The target was a late competence development protein of the ComFB family, from Bacillaceae; the sequence used may cover just one domain. Its binding site was a largely helical surface that mixed aromatic and small nonpolar side chains with polar and charged ones.

Target sequence: MKVFNAMEPLVAEAINDNWSEFNLPCKCEQCKNDVFALTLNNIQPRYVSKDSGMAYVRAQYFNKQMMANIYVKIAEAVNIVAKNPQCANFQRN

The starting binder was a 120-residue nanobody (VHH): QVQLQESGGGSVQAGGSLRLSCVASGSNFKLPFADWYRQAPGKQRELVAGINIFGRTNYGDFVKGRFTISRDNAKNTVYLQMDSLKPEDTAVYYCAADVYTEDEGLIEYWGHGTQVTVSS

Backbone model:
């Protein structure tokens, strides 16, 4: 059985689009993935099984109000990572 | 409950500048989006500028680099710096914000508006 979380491409796009604005002490790929994972774990997933389901969910997120919830969760994740980066640049073993 | 209060409007001669402020007040809220709109008499309300929680901005086509939106998240304040003002910029300027709380989610609020008048 195979399903997809339609929120993954939406959150990834939102992070990429705003990445230059994030106030992080490190912007390596690990820190980016930490923001991504924390965000996904704090939003309601939208599981679908077909490309039409992916397109349906994406169309709903043309609504500014639905995107605002994603942006708030990304901002929270950025703050968490900024306070305690877990990448090799900051992690002591 | 959140309230938006605009300030900084007034009269100025063409070529002049004004800085509008919009202060959001309340408790336990976030401002993921904030916008300035304007409405001239007999015209539809139009987007002037928007800014998201990260600081990314967008502008209406008529702005052409003359206005700058900014925000101070610590003060819950959104600014509109308006330079090189033209008589066509005469309108009531409204602050609008989408306010997020854990209890209510996202709610849209509008300020009362502030008059900007540009004389030739």

Every structure and outcome described here was computed, and none rests on a binding measurement. Residues are numbered sequentially along each chain, not by an antibody scheme. Each candidate made one substitution in the incumbent, the best binder so far, and was compared with it.

Changing arginine 56 to lysine in CDR2 increased predicted affinity, and this candidate became the incumbent. Lysine kept the hydrogen bond to the backbone of target Asp17 but rested against target Glu21 instead of Asp17. A positive charge near that glutamate may have helped, even though binder Lys30 lost its salt bridge to target Glu76.

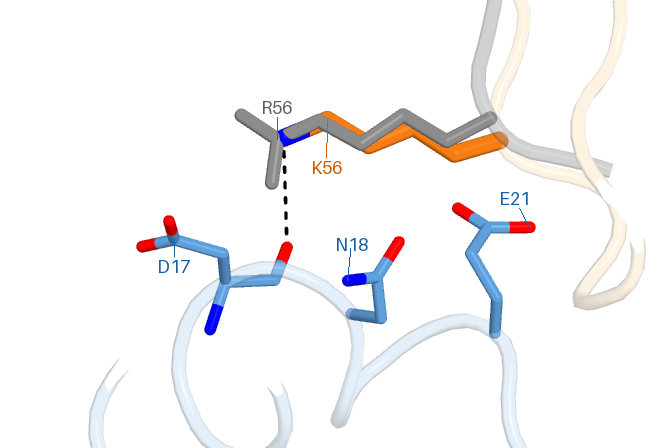
Arginine 56 to lysine, with the old side chain gray, the new one orange, and target Asp17, Asn18 and Glu21 blue. Only one of the repeated predictions is pictured each time, with dashes for its possible hydrogen bonds; a bond that most other predictions lack is treated as absent in the text.

Phenylalanine 54 to histidine, also in CDR2, ranked far lower. The phenyl ring had nestled among target Asn18, Phe22, Tyr71, Ile74 and Ala75, whereas the histidine variant could not be placed reliably. That mostly nonpolar patch probably offered little compensation for stripping water from a polar ring.

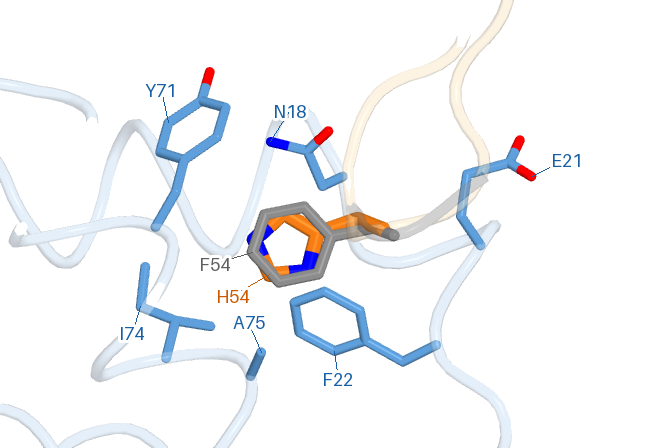
Phenylalanine 54 to histidine, overlaid on the incumbent's pose, with target Phe22, Tyr71 and Ile74.

In CDR3, leucine 106 to phenylalanine weakened the modelled interaction. Leucine had lain against target Lys64, Gln65 and Ala68, with its backbone hydrogen-bonded to Gln65. The variant's binding geometry was uncertain, so crowding by the larger ring is only a possible explanation.

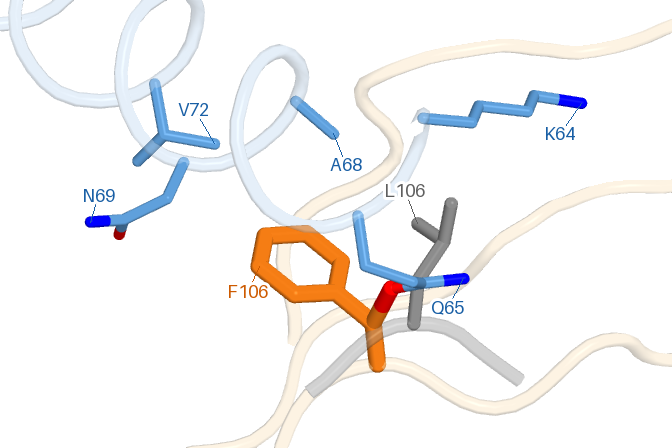
Leucine 106 to phenylalanine beside target Lys64, Gln65 and Ala68.

Predicted affinity decreased sharply on changing phenylalanine 54 to tryptophan. No dependable arrangement replaced the old packing around target Phe22 and Tyr71. Aromatic character alone was evidently insufficient, perhaps because the fused rings needed more room than the patch allowed.

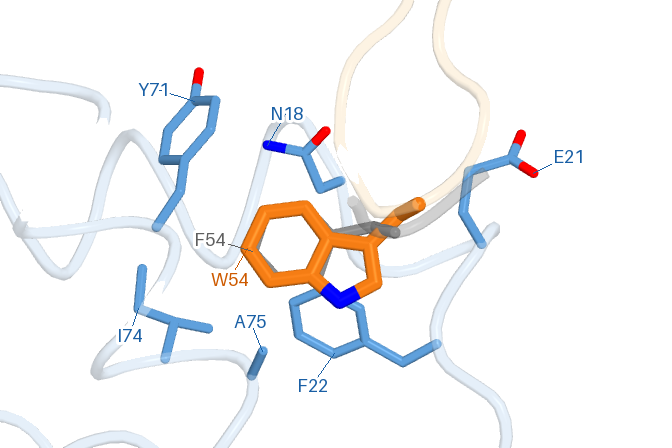
Phenylalanine 54 to tryptophan among target Asn18, Phe22, Tyr71 and Ala75.

The candidate changing lysine 56 to leucine ranked lower. Lysine had reached the backbone of target Asp17 and lain alongside Glu21, while leucine's contacts could not be established. A leucine side chain has neither charge nor a hydrogen bond donor, which plausibly made it a poorer partner for this acidic stretch.

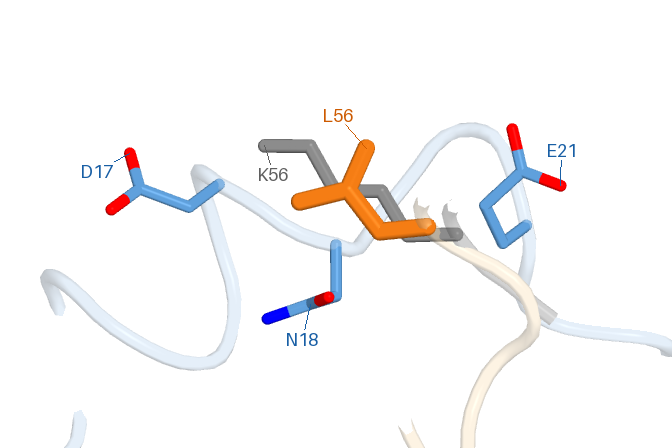
Lysine 56 to leucine near target Asp17, Asn18 and Glu21.

Glycine 105 to asparagine in CDR3 was predicted to boost binding and was carried forward. Glycine had only grazed target Gln65, and asparagine made no lasting contact of its own, but neighbouring binder Glu104 gained a salt bridge to target Lys73. The benefit may have been indirect, since replacing a flexible glycine can restrict the shapes a loop adopts.

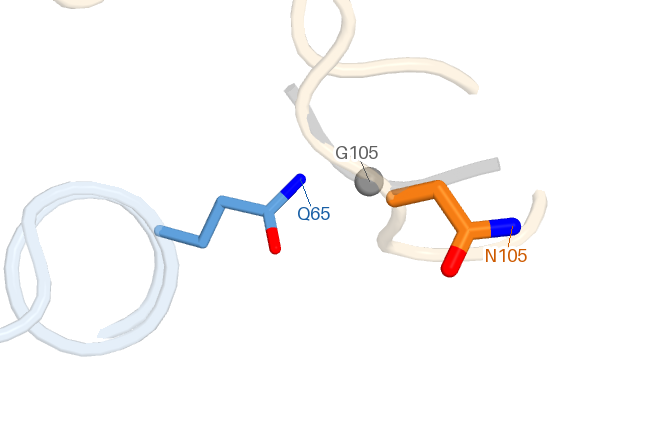
Glycine 105 to asparagine, shown with target Gln65.

The modelled interaction became much weaker with phenylalanine 33 to glutamine in CDR1. The ring had pressed against target Lys64, Ala68 and Tyr71, but glutamine found no consistent partner. A flexible amide was probably a poor replacement for a flat, nonpolar face against these side chains.

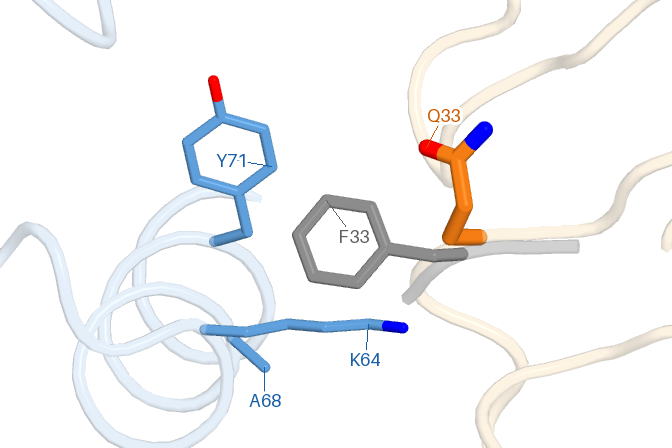
Phenylalanine 33 to glutamine with target Lys64, Ala68 and Tyr71.

Phenylalanine 54 to arginine was predicted to diminish binding greatly. The ring's fit against target Phe22, Tyr71 and Ile74 gave way to an unresolved binding mode. Burying a long, charged side chain among those residues would be expected to be costly.

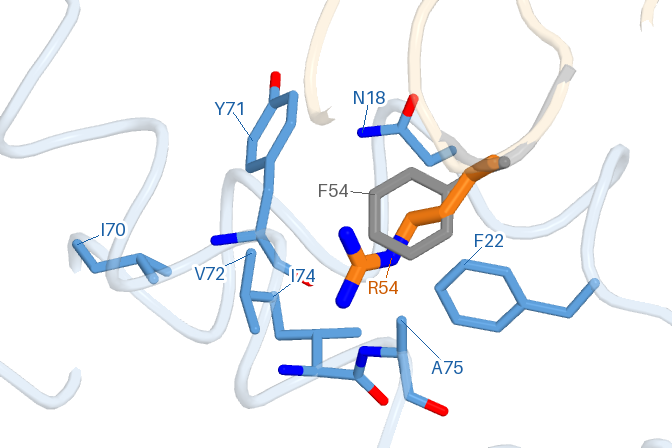
Phenylalanine 54 to arginine, superimposed on the incumbent's pose, with target Phe22, Tyr71 and Ile74.

Changing phenylalanine 54 to leucine left predicted affinity about the same, so the incumbent kept phenylalanine. Leucine touched the same target residues, Asn18, Phe22, Tyr71, Ile74 and Ala75, although the salt bridge from binder Glu104 to target Lys73 disappeared. This suggested that a compact hydrophobic group of suitable shape could serve here without being aromatic.

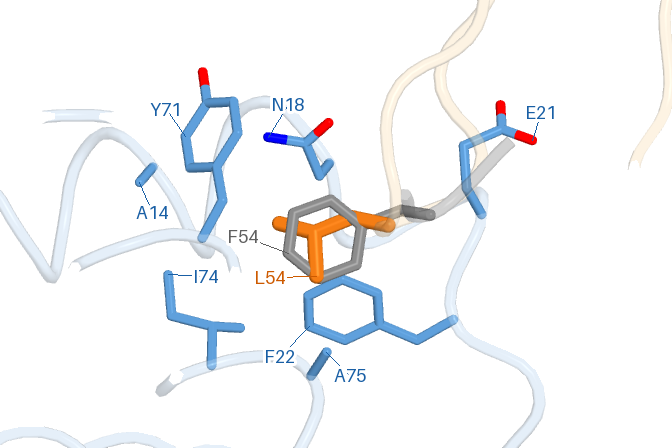
Phenylalanine 54 to leucine among target Asn18, Phe22, Tyr71, Ile74 and Ala75.

Tyrosine 100 to phenylalanine in CDR3 ranked lower. The ring still met target Asn69 and Val72 and now reached Ala68 too, while binder Glu104 lost its pairing with target Lys73. Wider packing therefore brought no net benefit, possibly because the missing hydroxyl had suited the polar surroundings of Asn69.

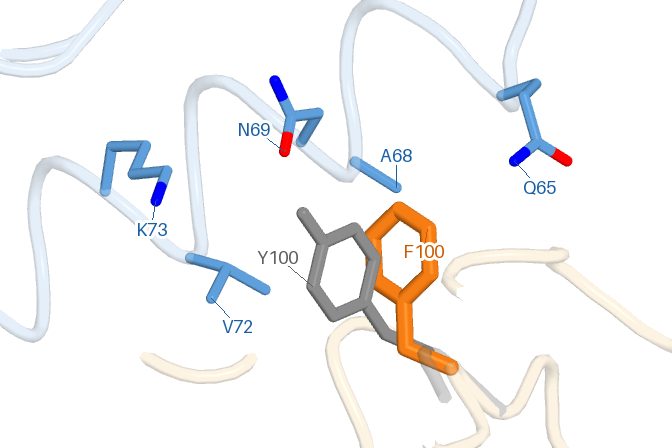
Tyrosine 100 to phenylalanine beside target Ala68, Asn69, Val72 and Lys73.

With phenylalanine 54 to threonine, the modelled interaction got far weaker. The variant had no well-defined placement on the target. Threonine is short and partly polar, and probably could not span the surface from target Phe22 to Ala75 that the ring had covered.

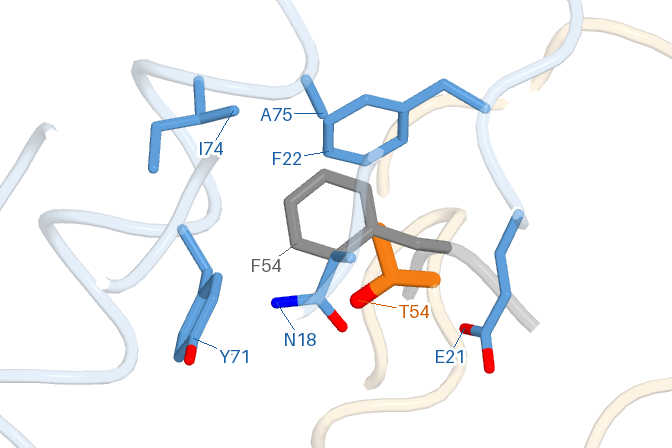
Phenylalanine 54 to threonine with target Phe22, Tyr71, Ile74 and Ala75.

Glutamate 104 to leucine in CDR3 decreased predicted affinity. The salt bridge to target Lys73 was exchanged for a glancing touch on Gln65. The likely cost was giving up a complementary charge for a hydrophobic side chain with little to bury itself against.

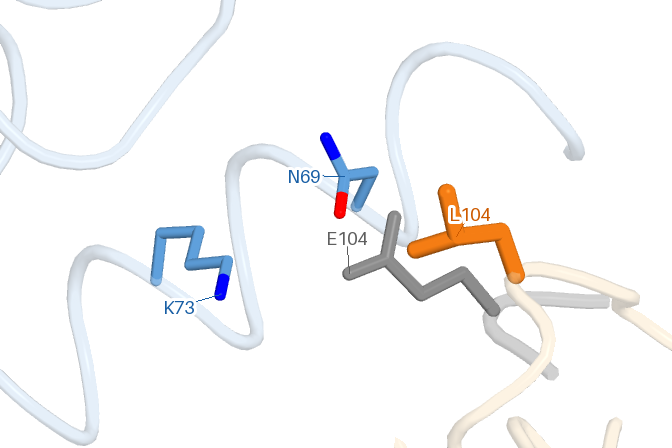
Glutamate 104 to leucine, shown with target Asn69 and Lys73.

The candidate carrying phenylalanine 54 to methionine ranked far below the incumbent. Its modelled complex was too uncertain to show whether any packing around target Phe22 and Tyr71 survived. Since leucine had been tolerated, shape seemed to matter as well as hydrophobicity, with an unbranched, flexible chain filling the space less well.

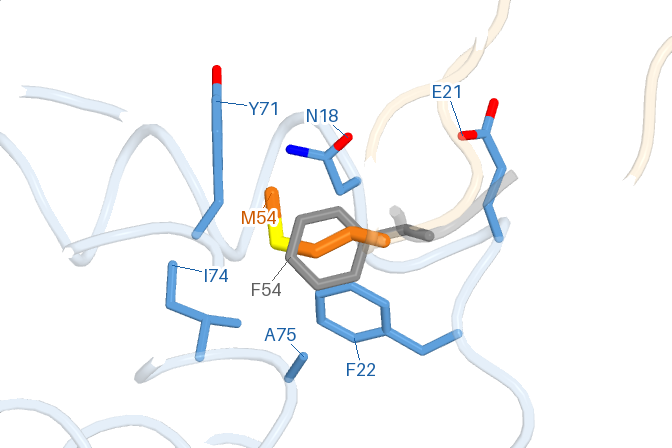
Phenylalanine 54 to methionine near target Asn18, Phe22, Tyr71 and Ile74.

In CDR1, proline 32 to serine brought a large decrease in predicted affinity. Proline had sat against target Ala68, and no trustworthy pose emerged with serine. A small polar side chain may have supplied too little nonpolar surface to cover the alanine's methyl group.

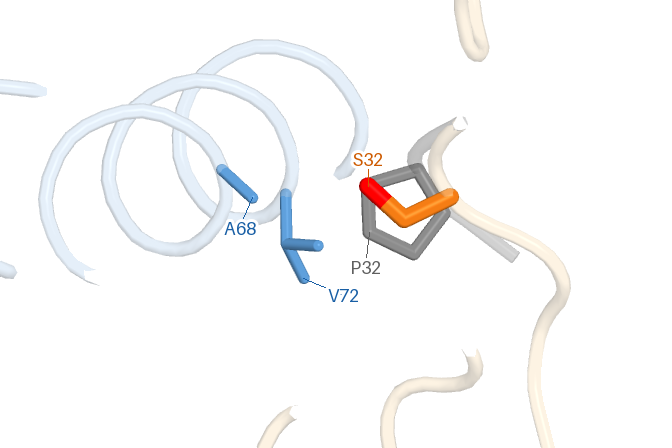
Proline 32 to serine beside target Ala68 and Val72.

Proline 32 to isoleucine made the modelled interaction much stronger, giving a new incumbent. Isoleucine leaned on target Ala68 just as proline had, while binder Phe33 lost touch with Ala68 and binder Glu104 lost its salt bridge to target Lys73. These contacts do not explain the gain. A bulkier hydrophobic side chain may have fitted better, and proline's rigid backbone was apparently dispensable.

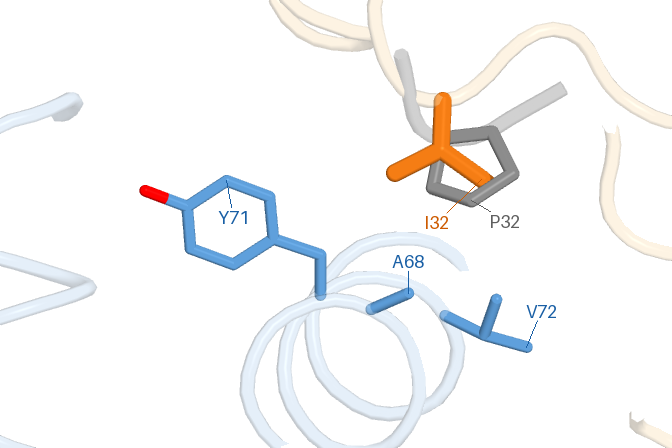
Proline 32 to isoleucine beside target Ala68, Tyr71 and Val72.

Asparagine 52 to tyrosine in CDR2 was predicted to diminish binding severely. Asparagine had hydrogen-bonded to target Asn18 and rested on Tyr71; the new ring lost that bond and merely brushed Tyr71. The position appeared to suit a small amide that could make both interactions at once.

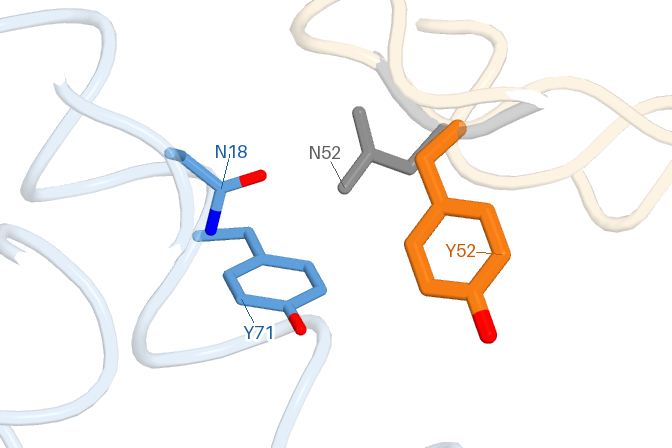
Asparagine 52 to tyrosine with target Asn18 and Tyr71.

Changing aspartate 35 to leucine in CDR1 sent the candidate far down the ranking. Aspartate had only skimmed target Lys64, and leucine held no persistent contact. However, binder Phe33 came away from target Lys64 and Tyr71, and binder Asn52 also left Tyr71. The aspartate may have positioned these residues or provided a favorable charge near the lysine, despite its marginal direct contact.

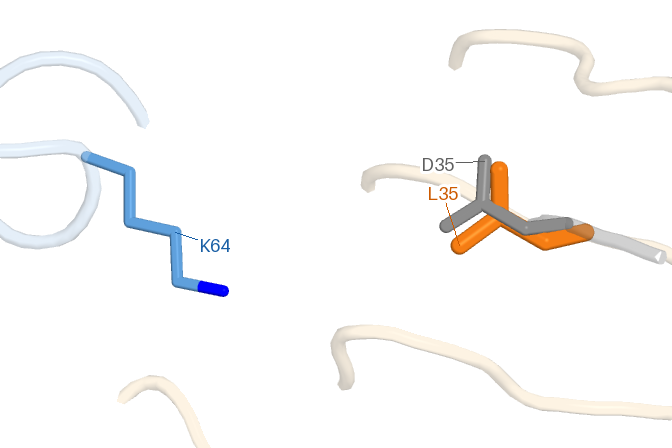
Aspartate 35 to leucine, shown with target Lys64.

Predicted affinity fell steeply with phenylalanine 33 to serine. Serine retained none of the ring's packing against target Lys64 and Tyr71, and binder Asn52 lost its contact with Tyr71 as well. Renewed contact between binder Lys56 and target Glu21 did not compensate. As with glutamine, the result pointed to a need for a broad nonpolar side chain.

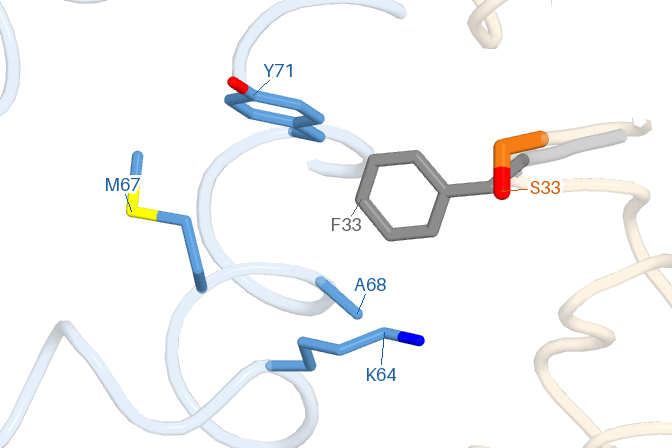
Phenylalanine 33 to serine near target Lys64, Met67, Ala68 and Tyr71.

Leucine 106 to threonine ranked about level with the incumbent and was not adopted. Threonine still touched target Gln65 and Ala68 and formed a hydrogen bond to Asn69, but gave up the Lys64 contact and the backbone bond to Gln65. Binder Ile32 gained target Val72, and binder Phe33 gained Met67 and Ala68. Meanwhile, binder Tyr100 lost its packing against target Ala68 and Asn69 and its hydrogen bond to Asn69, so gains and losses seemingly cancelled.

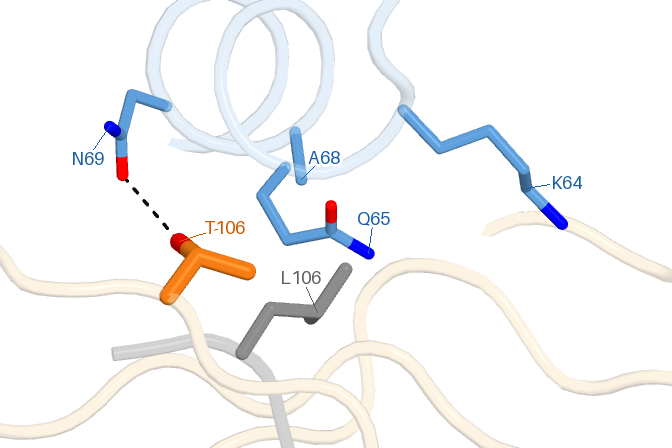
Leucine 106 to threonine with target Lys64, Gln65, Ala68 and Asn69.

The best design overall combined arginine 56 to lysine, glycine 105 to asparagine and proline 32 to isoleucine. It ranked far higher than the starting nanobody, and its interface was predicted with confidence.

Final sequence: QVQLQESGGGSVQAGGSLRLSCVASGSNFKLIFADWYRQAPGKQRELVAGINIFGKTNYGDFVKGRFTISRDNAKNTVYLQMDSLKPEDTAVYYCAADVYTEDENLIEYWGHGTQVTVSS

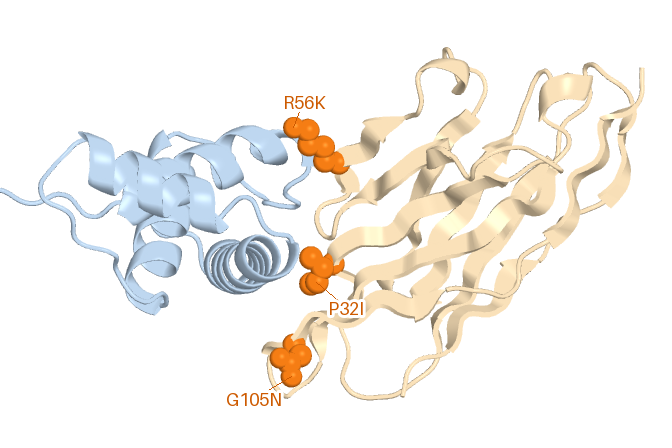
The whole final complex, with the target pale blue, the binder pale orange and side chains that differ from the start as orange spheres.

Taken together, the predictions favored a binder that covered the target's nonpolar surface around Phe22, Ala68 and Tyr71 with well-fitted hydrophobic side chains. Binder position 54 needed phenylalanine or leucine, while histidine, tryptophan, arginine, threonine and methionine all fared much worse. Position 33 favored phenylalanine over the polar replacements tried, and position 32 did best with isoleucine and poorly with serine. Position 106 accepted leucine or threonine more readily than a bulky phenyl ring.

Around that core, the predictions favored polar binder residues matched to their neighbours: a compact Asn52 bonded to target Asn18, Lys56 at the backbone of target Asp17, and Tyr100 with its hydroxyl retained near target Asn69. Binder Asp98 formed a salt bridge with target Lys64 in both the starting and final designs, though it was never varied. Asparagine was preferred to glycine at 105 without a steady contact, and glutamate to leucine at 104, although in the final design Glu104 made a backbone hydrogen bond to target Gln65 instead of its earlier salt bridge. The changes to avoid, by these predictions, were polar side chains at 32, 33 or 54, a large ring at 52, and leucine in place of the charged residues at 35, 56 or 104.